Biochemist: What surface does the binder cover on this Acinetobacter CdiI immunity protein domain-containing protein?

Target: MSFYTELQVRYTDFDMIDLSTEKQKILEILTEDSIHEDVYSDLVEAFTNGHASLNVDPVYCLQLIEKITALFPNANFECRGLGEEYFYTWILCVENGQIIFSSKPWETENPFI

Starting binder: EESEDERRRRIKKRVKKQIKEHIEWLLKKVKEDGFSEEEKEEILEQLKIIAEEFSKWLDEDFLAELEELIEEFLEED

Backbone model:
């Protein structure tokens, strides 16, 4: 099983989010989900520089970004992830802190929210 | 003030752009990763499945557009 996700983040029309303002809560999420704390610096890199490689399974990475999104109620960004296998890829669209689209091939649910 | 129908159309348009850019990103990675011709054919079939999964809640014309992008990649090689 791969624990690798290539993550890309693109801001749309608003200020970048500063993950450090919620660092403690993000570290708590990582611990609760059994994700190494070193992933925090990779998340900062992704949300600052637009891309990073994370030592996190693609399915868990999507869940992680969704939880982080809840901490930033005014955020506007687009996110995509890719695991070792191309099937494990996903897209997330966030508008004003709300997830408006979440699509992944391993689930057949309506991706529009 | 935006109606619910206008919101759905705006979001759908934005999402189509995102999916198209995502497929283009995946195609670029296939080109960069140095796969054999046989491996490329298998991966491109997976990409068609992925495009279908992303587009099944949208429309057939959009899916056809994505499939055309994937096929054009094959022709460039």
């Amino acid at each position: 099983m791969s624990f690798y996700t290539e993550l890309q983040v693109r801001y749309t029309d608003f200020d970048m989010i500063d993950l450090s303002t919620e660092k403690q809560k993000i570290l708590e999420i990582l611990t609760e989900d059994s994700i190494h704390e070193d992933v925090y610096s990779d998340l900062v890199e992704a949300f600052t520089n637009g891309h990073a490689s994370l030592n996190v399974d693609p399915v868990y990475c999507l869940q992680l970004i969704e939880k982080i999104t809840a901490l930033f109620p005014n955020a506007n960004f687009e996110c995509r992830g890719l695991g070792e296998e191309y099937f494990y890829t996903w897209i997330l669209c966030v508008e004003n802190g709300q997830i408006i689209f979440s699509s992944k091939p391993w689930e057949t649910e309506n991706p529009f929210i | 003030e935006e109606s619910e129908d206008e919101r759905r159309r705006r979001i759908k348009k934005r999402v189509k752009k995102q999916i198209k850019e995502h497929i283009e990103w995946l195609l670029k990675k296939v080109k960069e990763d140095g796969f054999s011709e046989e491996e490329k054919e298998e991966i491109l079939e997976q990409l068609k499945i992925i495009a279908e999964e992303f587009s099944k809640w949208l429309d057939e014309d959009f899916l056809a557009e994505l499939e055309e992008l994937i096929e054009e990649f094959l022709e460039e090689d």

Structural biologist: Two binder helices lie across the target's strands and adjoining loops, covering charged R10, E78 and R80 and hydrophobic L82, Y86, I91 and P105. The structures, and whether a change strengthens, weakens or maintains binding, are computed rather than measured.

Biochemist: The first design changes the binder with Q18→E and F54→M. Q18, in helix 1, touches target E78 and C93; F54, in helix 2, touches T89, I91, S103 and P105. What happens?

Structural biologist: It ranks better and becomes the parent sequence. E18 forms salt bridges with target R10 and R80, despite nearby E78, while M54 fits against I91 and S103 through P105. Either charge pairing or methionine's flexibility could help.

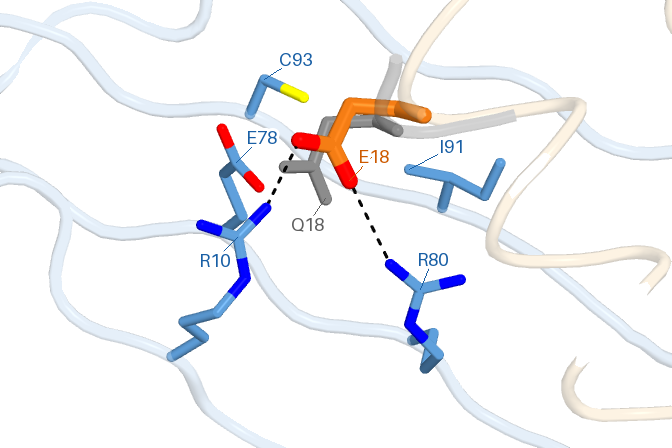
Q18→E near target R10, E78 and R80, with the old side chain gray, the new orange and target residues blue. Only one of the repeated predictions is pictured each time, with dashes for its possible hydrogen bonds; some don't hold up in repeat predictions, and the text doesn't count them.

Biochemist: What about R14→V with L58→H? R14 pairs with target E78 and E95 and touches C93 and I100; L58, in a loop, rests on F112.

Structural biologist: That ranks far worse. V14 only grazes I100, H58 has no stable partner, and the binder shifts, loosening its hold on target Y86. Either change could be responsible.

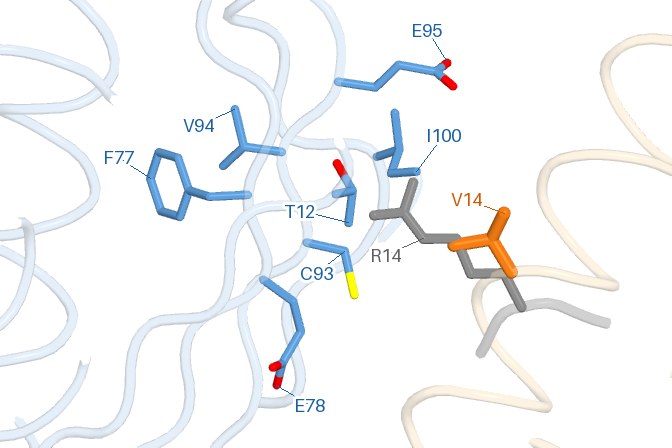
R14→V near target E78, E95 and I100.

Biochemist: Q46→A shortens a helix 2 residue that only brushes target Y86 and F87.

Structural biologist: The design ranks worse. A46 makes no lasting contact, and binder H22 loses its hydrogen bond to target R80. The effect may be indirect, since glutamine touched so little.

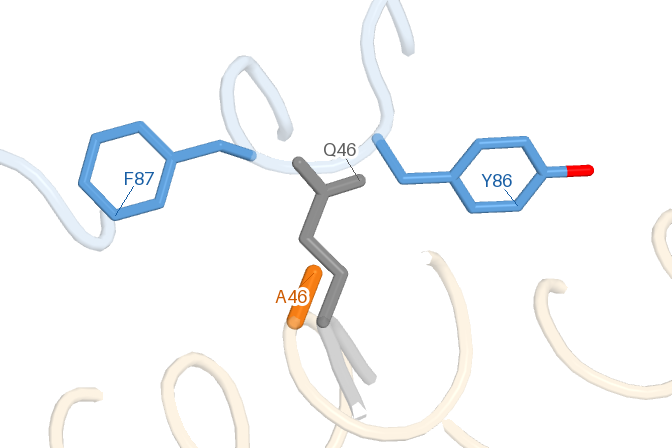
Q46→A near target Y86 and F87.

Biochemist: And V15→G, where valine sits against target F101 and F112?

Structural biologist: It ranks better and is carried forward. Glycine hardly reaches either ring and usually destabilizes helices, so the contacts offer no explanation. Perhaps less bulk lets helix 1 settle more comfortably.

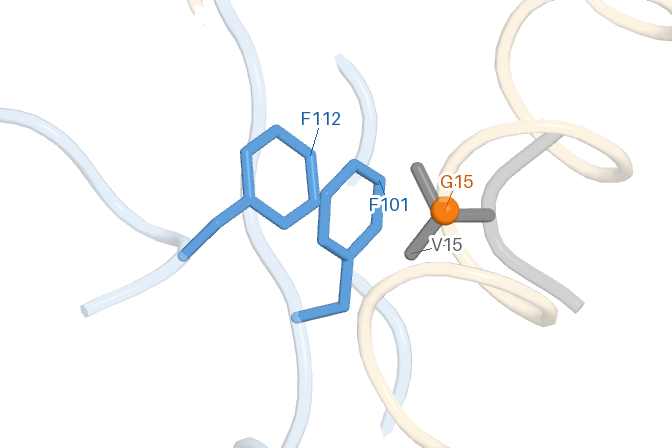
V15→G near target F101 and F112.

Biochemist: Next are Q46→S and M54→R. Q46 skims target Y86 and F87; M54 lies against I91 and S103 through P105.

Structural biologist: Together they rank far worse. S46 touches Y86, and R54 hydrogen-bonds to target T89 and S103 but leaves I91 and P105. Burying a charge may be costly, though replacing Q46 was already unfavorable.

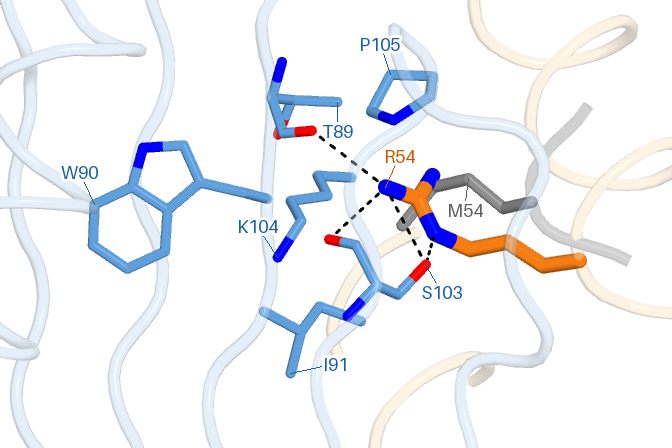
M54→R near target T89, I91, S103 and P105.

Biochemist: How about E21→F with F35→H? E21 pairs with target R10 and R80, close to E78; loop residue F35 grazes Y86.

Structural biologist: The ranking is about the same, so the parent sequence stays. F21 lies against R80 and H35 still grazes Y86. The new packing may offset the lost salt bridges.

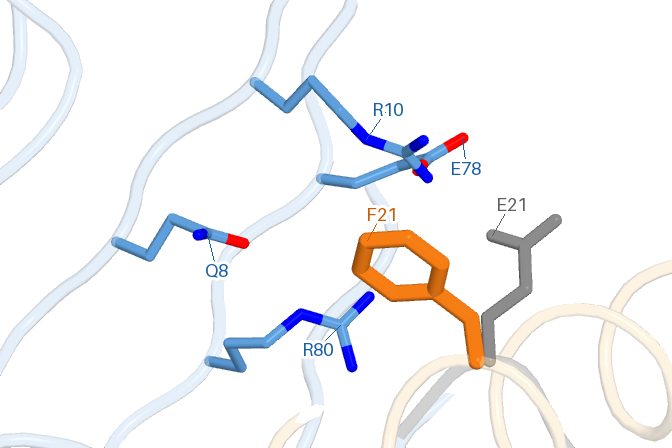
E21→F near target R10, E78 and R80.

Biochemist: K17→R alters a positive residue near the target's equally positive R10.

Structural biologist: It ranks much the same. R17 keeps the charge and finds no regular partner, which suggests little has changed.

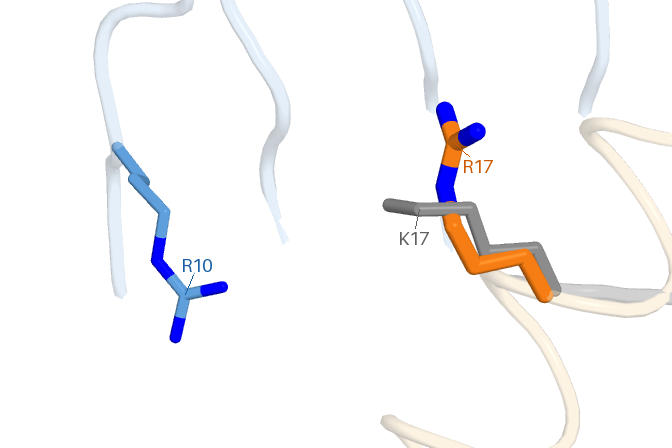
K17→R near target R10.

Biochemist: What does L47→F do, with leucine resting on target Y86?

Structural biologist: The rank hardly moves. F47 also meets Y86, while binder L26 loses that contact, so the ring may simply redistribute the packing.

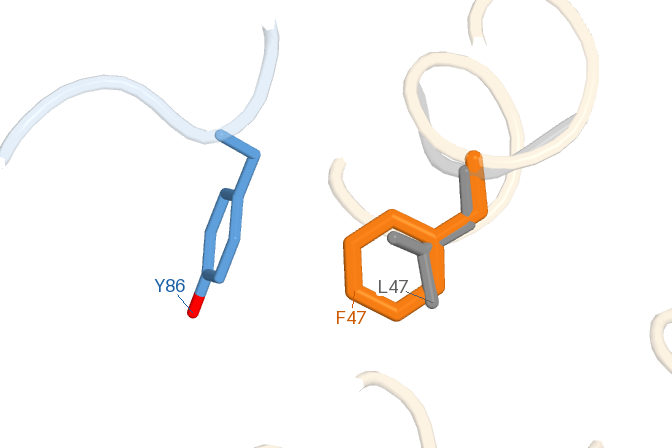
L47→F beside target Y86.

Biochemist: Take W25→Q with K29→M. W25 covers target Q8, R80, G81 and L82; K29 pairs with E6 and touches L82.

Structural biologist: This pair ranks worse. Q25 hydrogen-bonds to Q8 and R80, and M29 keeps L82. Those bonds probably cannot replace tryptophan's broad face, though the lost salt bridge may also count.

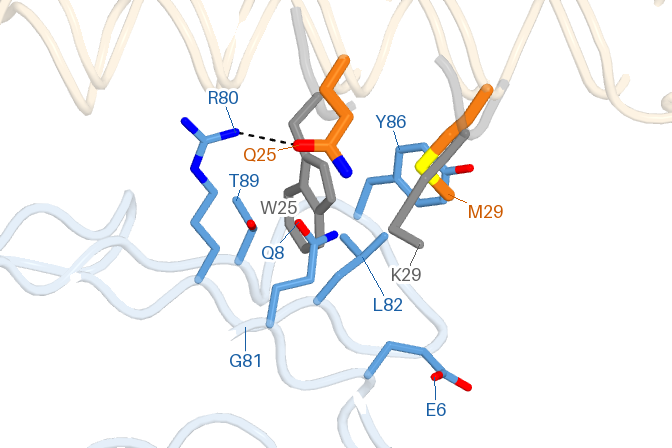
W25→Q and K29→M near target E6, Q8, R80 and L82.

Biochemist: And G15→A with I50→L? G15 scarcely meets target F101 and F112, while I50 contacts Y86, F87 and P105.

Structural biologist: The result ranks worse. A15 packs against both phenylalanines, and L50 keeps P105 but trades Y86 and F87 for T89. Crowding at 15 or lost aromatic contacts at 50 could explain it.

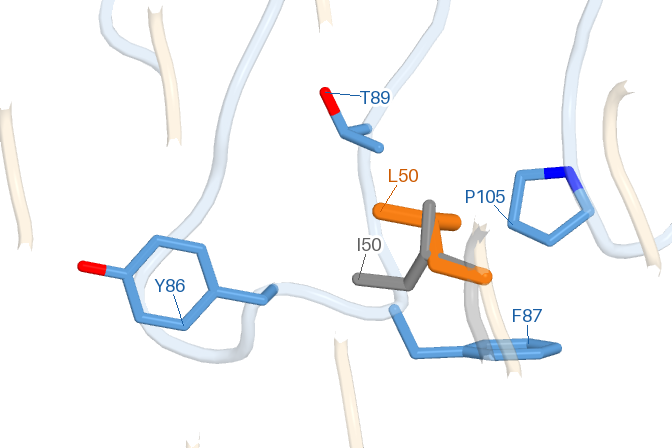
I50→L near target Y86, F87, T89 and P105.

Biochemist: K12→E comes with Q46→N. K12 lightly touches target F112, as Q46 does Y86 and F87.

Structural biologist: It ranks worse. E12 lies against F112, N46 loses touch, and binder E21 gives up its salt bridge to target R80. Replacing Q46 again accompanies a decline, but the charge reversal could contribute.

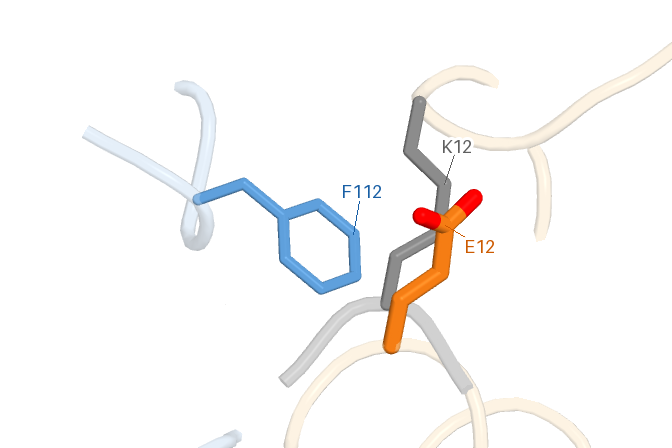
K12→E near target F112.

Biochemist: What of R14→S alone? The arginine bridges to target E78 and E95 and touches I100.

Structural biologist: It ranks level with the parent sequence, although serine holds none of those contacts. The salt bridges look dispensable, perhaps because water competes for them. That casts suspicion on the earlier L58→H without isolating it.

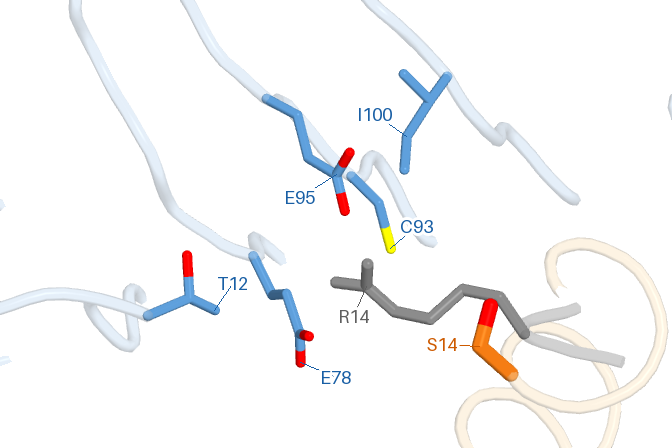
R14→S near target E78, E95 and I100.

Biochemist: Now E18→A and E53→L. E18 pairs with target R80 and touches E78, I91, C93 and F101; E53 rests on P105.

Structural biologist: This design ranks better and is the new parent sequence. A18 keeps a backbone hydrogen bond to R80, L53 stays on P105, and binder W57 gains target E107 and I113. Removing repulsion with E78 may help, as may leucine's better match to proline.

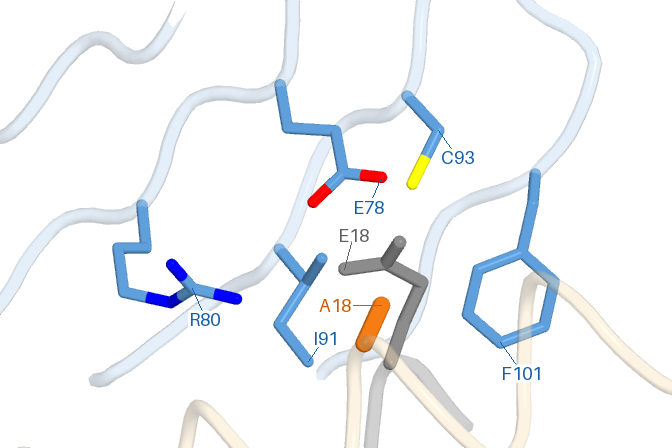
E18→A near target E78, R80 and I91.

Biochemist: What about H22→Q with D33→V? H22 hydrogen-bonds to target R80 and T89 and packs against both and I91; D33 brushes Y86.

Structural biologist: They rank worse. Q22 preserves both bonds but loses the T89 packing, V33 still only brushes Y86, and binder W57 and L58 leave target I113. Histidine's flat ring may fit better, though valine's poorer helix propensity could matter too.

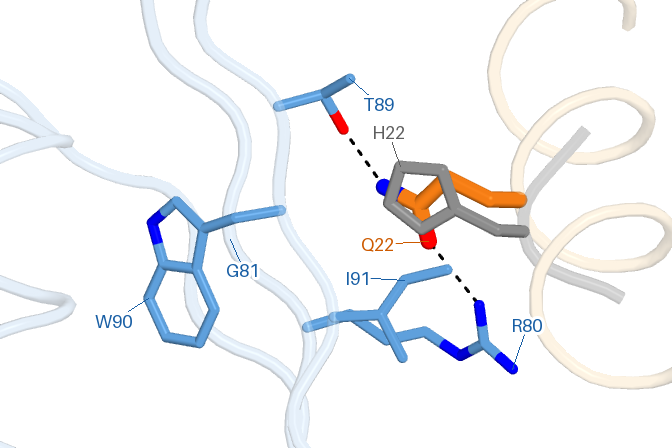
H22→Q near target R80, T89 and I91.

Biochemist: R14→I replaces the arginine that meets target E78, E95 and I100.

Structural biologist: The ranking holds steady. I14 retains only I100, again suggesting the charge is optional.

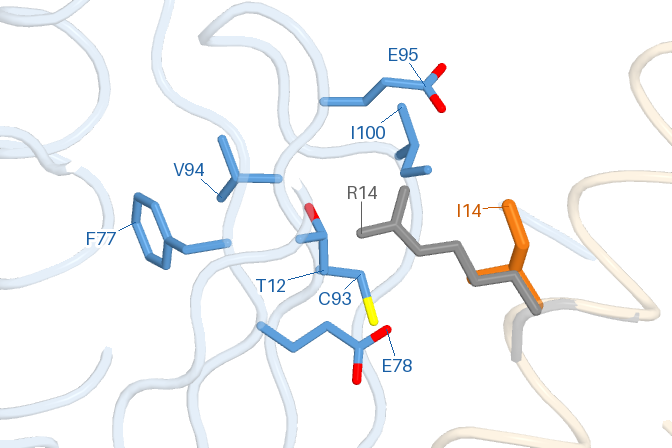
R14→I near target E78, E95 and I100.

Biochemist: And K17→R with D59→P? K17 is near target R10, while loop residue D59 has no consistent contact.

Structural biologist: The design ranks about equally. Neither new residue engages the target, which may be why both are tolerated.

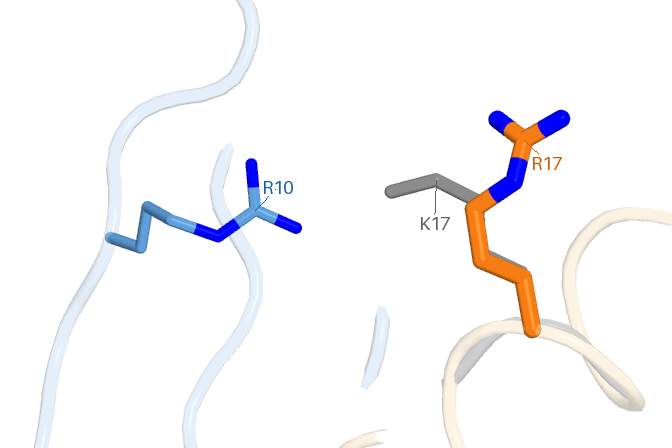
K17→R near target R10.

Biochemist: I49→L changes a helix 2 residue with no regular target partner.

Structural biologist: It ranks no differently to speak of. L49 also stays clear, and binder W57 and L58 contact target F112 while W57 leaves I113, hinting that this loop has comparable arrangements.

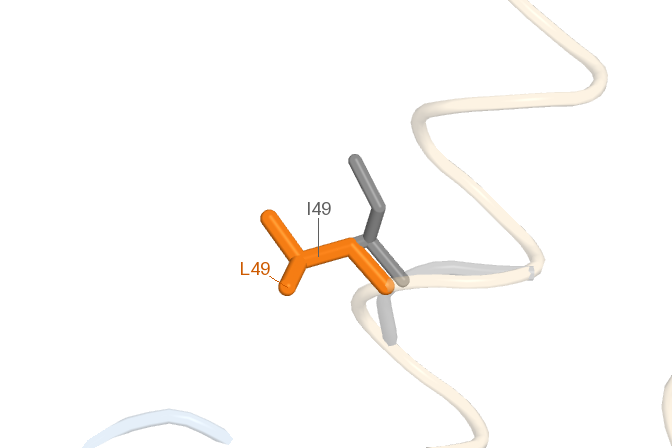
I49→L, with no target residue close enough to draw.

Biochemist: Suppose R14→I and K17→R come together, with R14 on target E78, E95 and I100, and K17 near R10.

Structural biologist: They rank alongside the parent sequence. I14 touches C93 and I100, and R17 pairs with E78 while remaining near R10. Attraction and repulsion may roughly cancel.

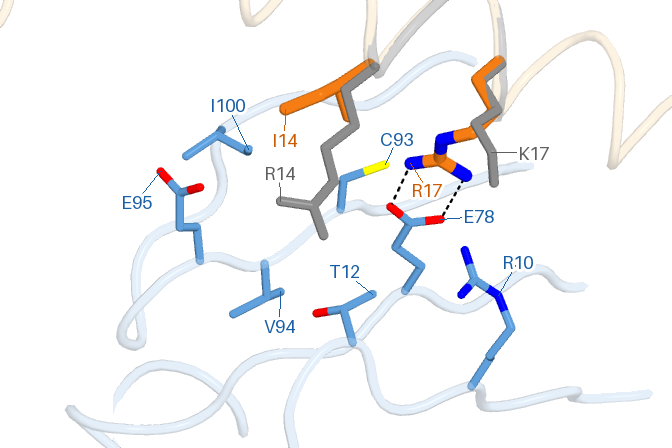
R14→I and K17→R near target R10, E78, C93 and I100.

Biochemist: How do K17→Y and A18→I fare? K17 neighbors target R10, and A18's backbone bonds to R80.

Structural biologist: That combination ranks worse. Y17 finds no partner, I18 presses against target E78, I91 and C93, and binder H22 loses its bond to R80. Branched bulk at 18 may disturb the fit, although tyrosine's part is unresolved.

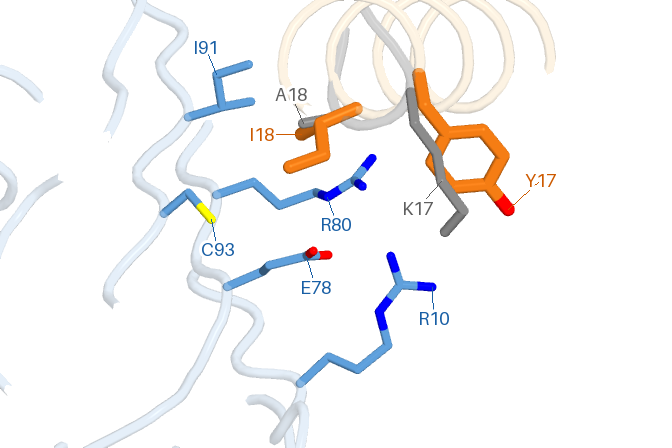
A18→I and K17→Y near target R10, E78, R80 and I91.

Biochemist: Which design comes out best?

Structural biologist: The one carrying V15→G, Q18→A, E53→L and F54→M. It ranks far better than the start, with a confidently predicted interface.

Final binder: EESEDERRRRIKKRGKKAIKEHIEWLLKKVKEDGFSEEEKEEILEQLKIIAELMSKWLDEDFLAELEELIEEFLEED

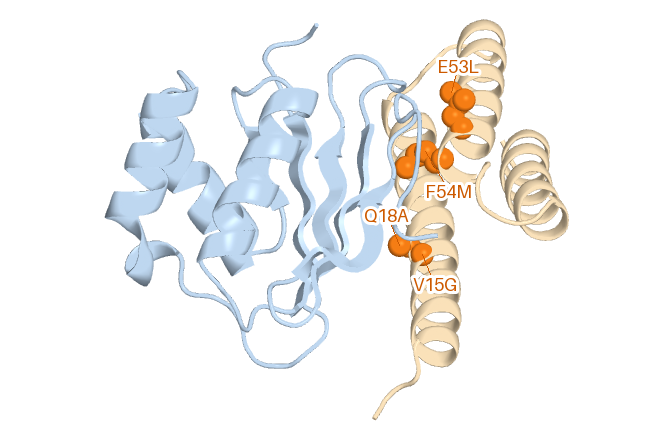
The final complex, with the target pale blue, the binder pale orange and side chains differing from the start as orange spheres.

Biochemist: So what does this target want from a binder?

Structural biologist: The predictions favor a close, largely hydrophobic fit. In helix 1, W25 lays a broad ring over target R80 through L82, H22 combines packing with hydrogen bonds to R80 and T89, and I19 covers I91 and F101. Nonpolar L26, V30, I43, L47 and I50 surround target Y86, while L53 and M54 meet P105, and W57 and L58 reach I113.

They also favor glycine at binder position 15, a small residue at 18 and glutamine retained at 46, whereas 14 accepts serine or isoleucine and 17 either positive residue. They argue against bulk at 15 or 18, arginine at 54, histidine at 58 and trading the rings at 22 or 25 for glutamine, though most of those warnings come from paired changes.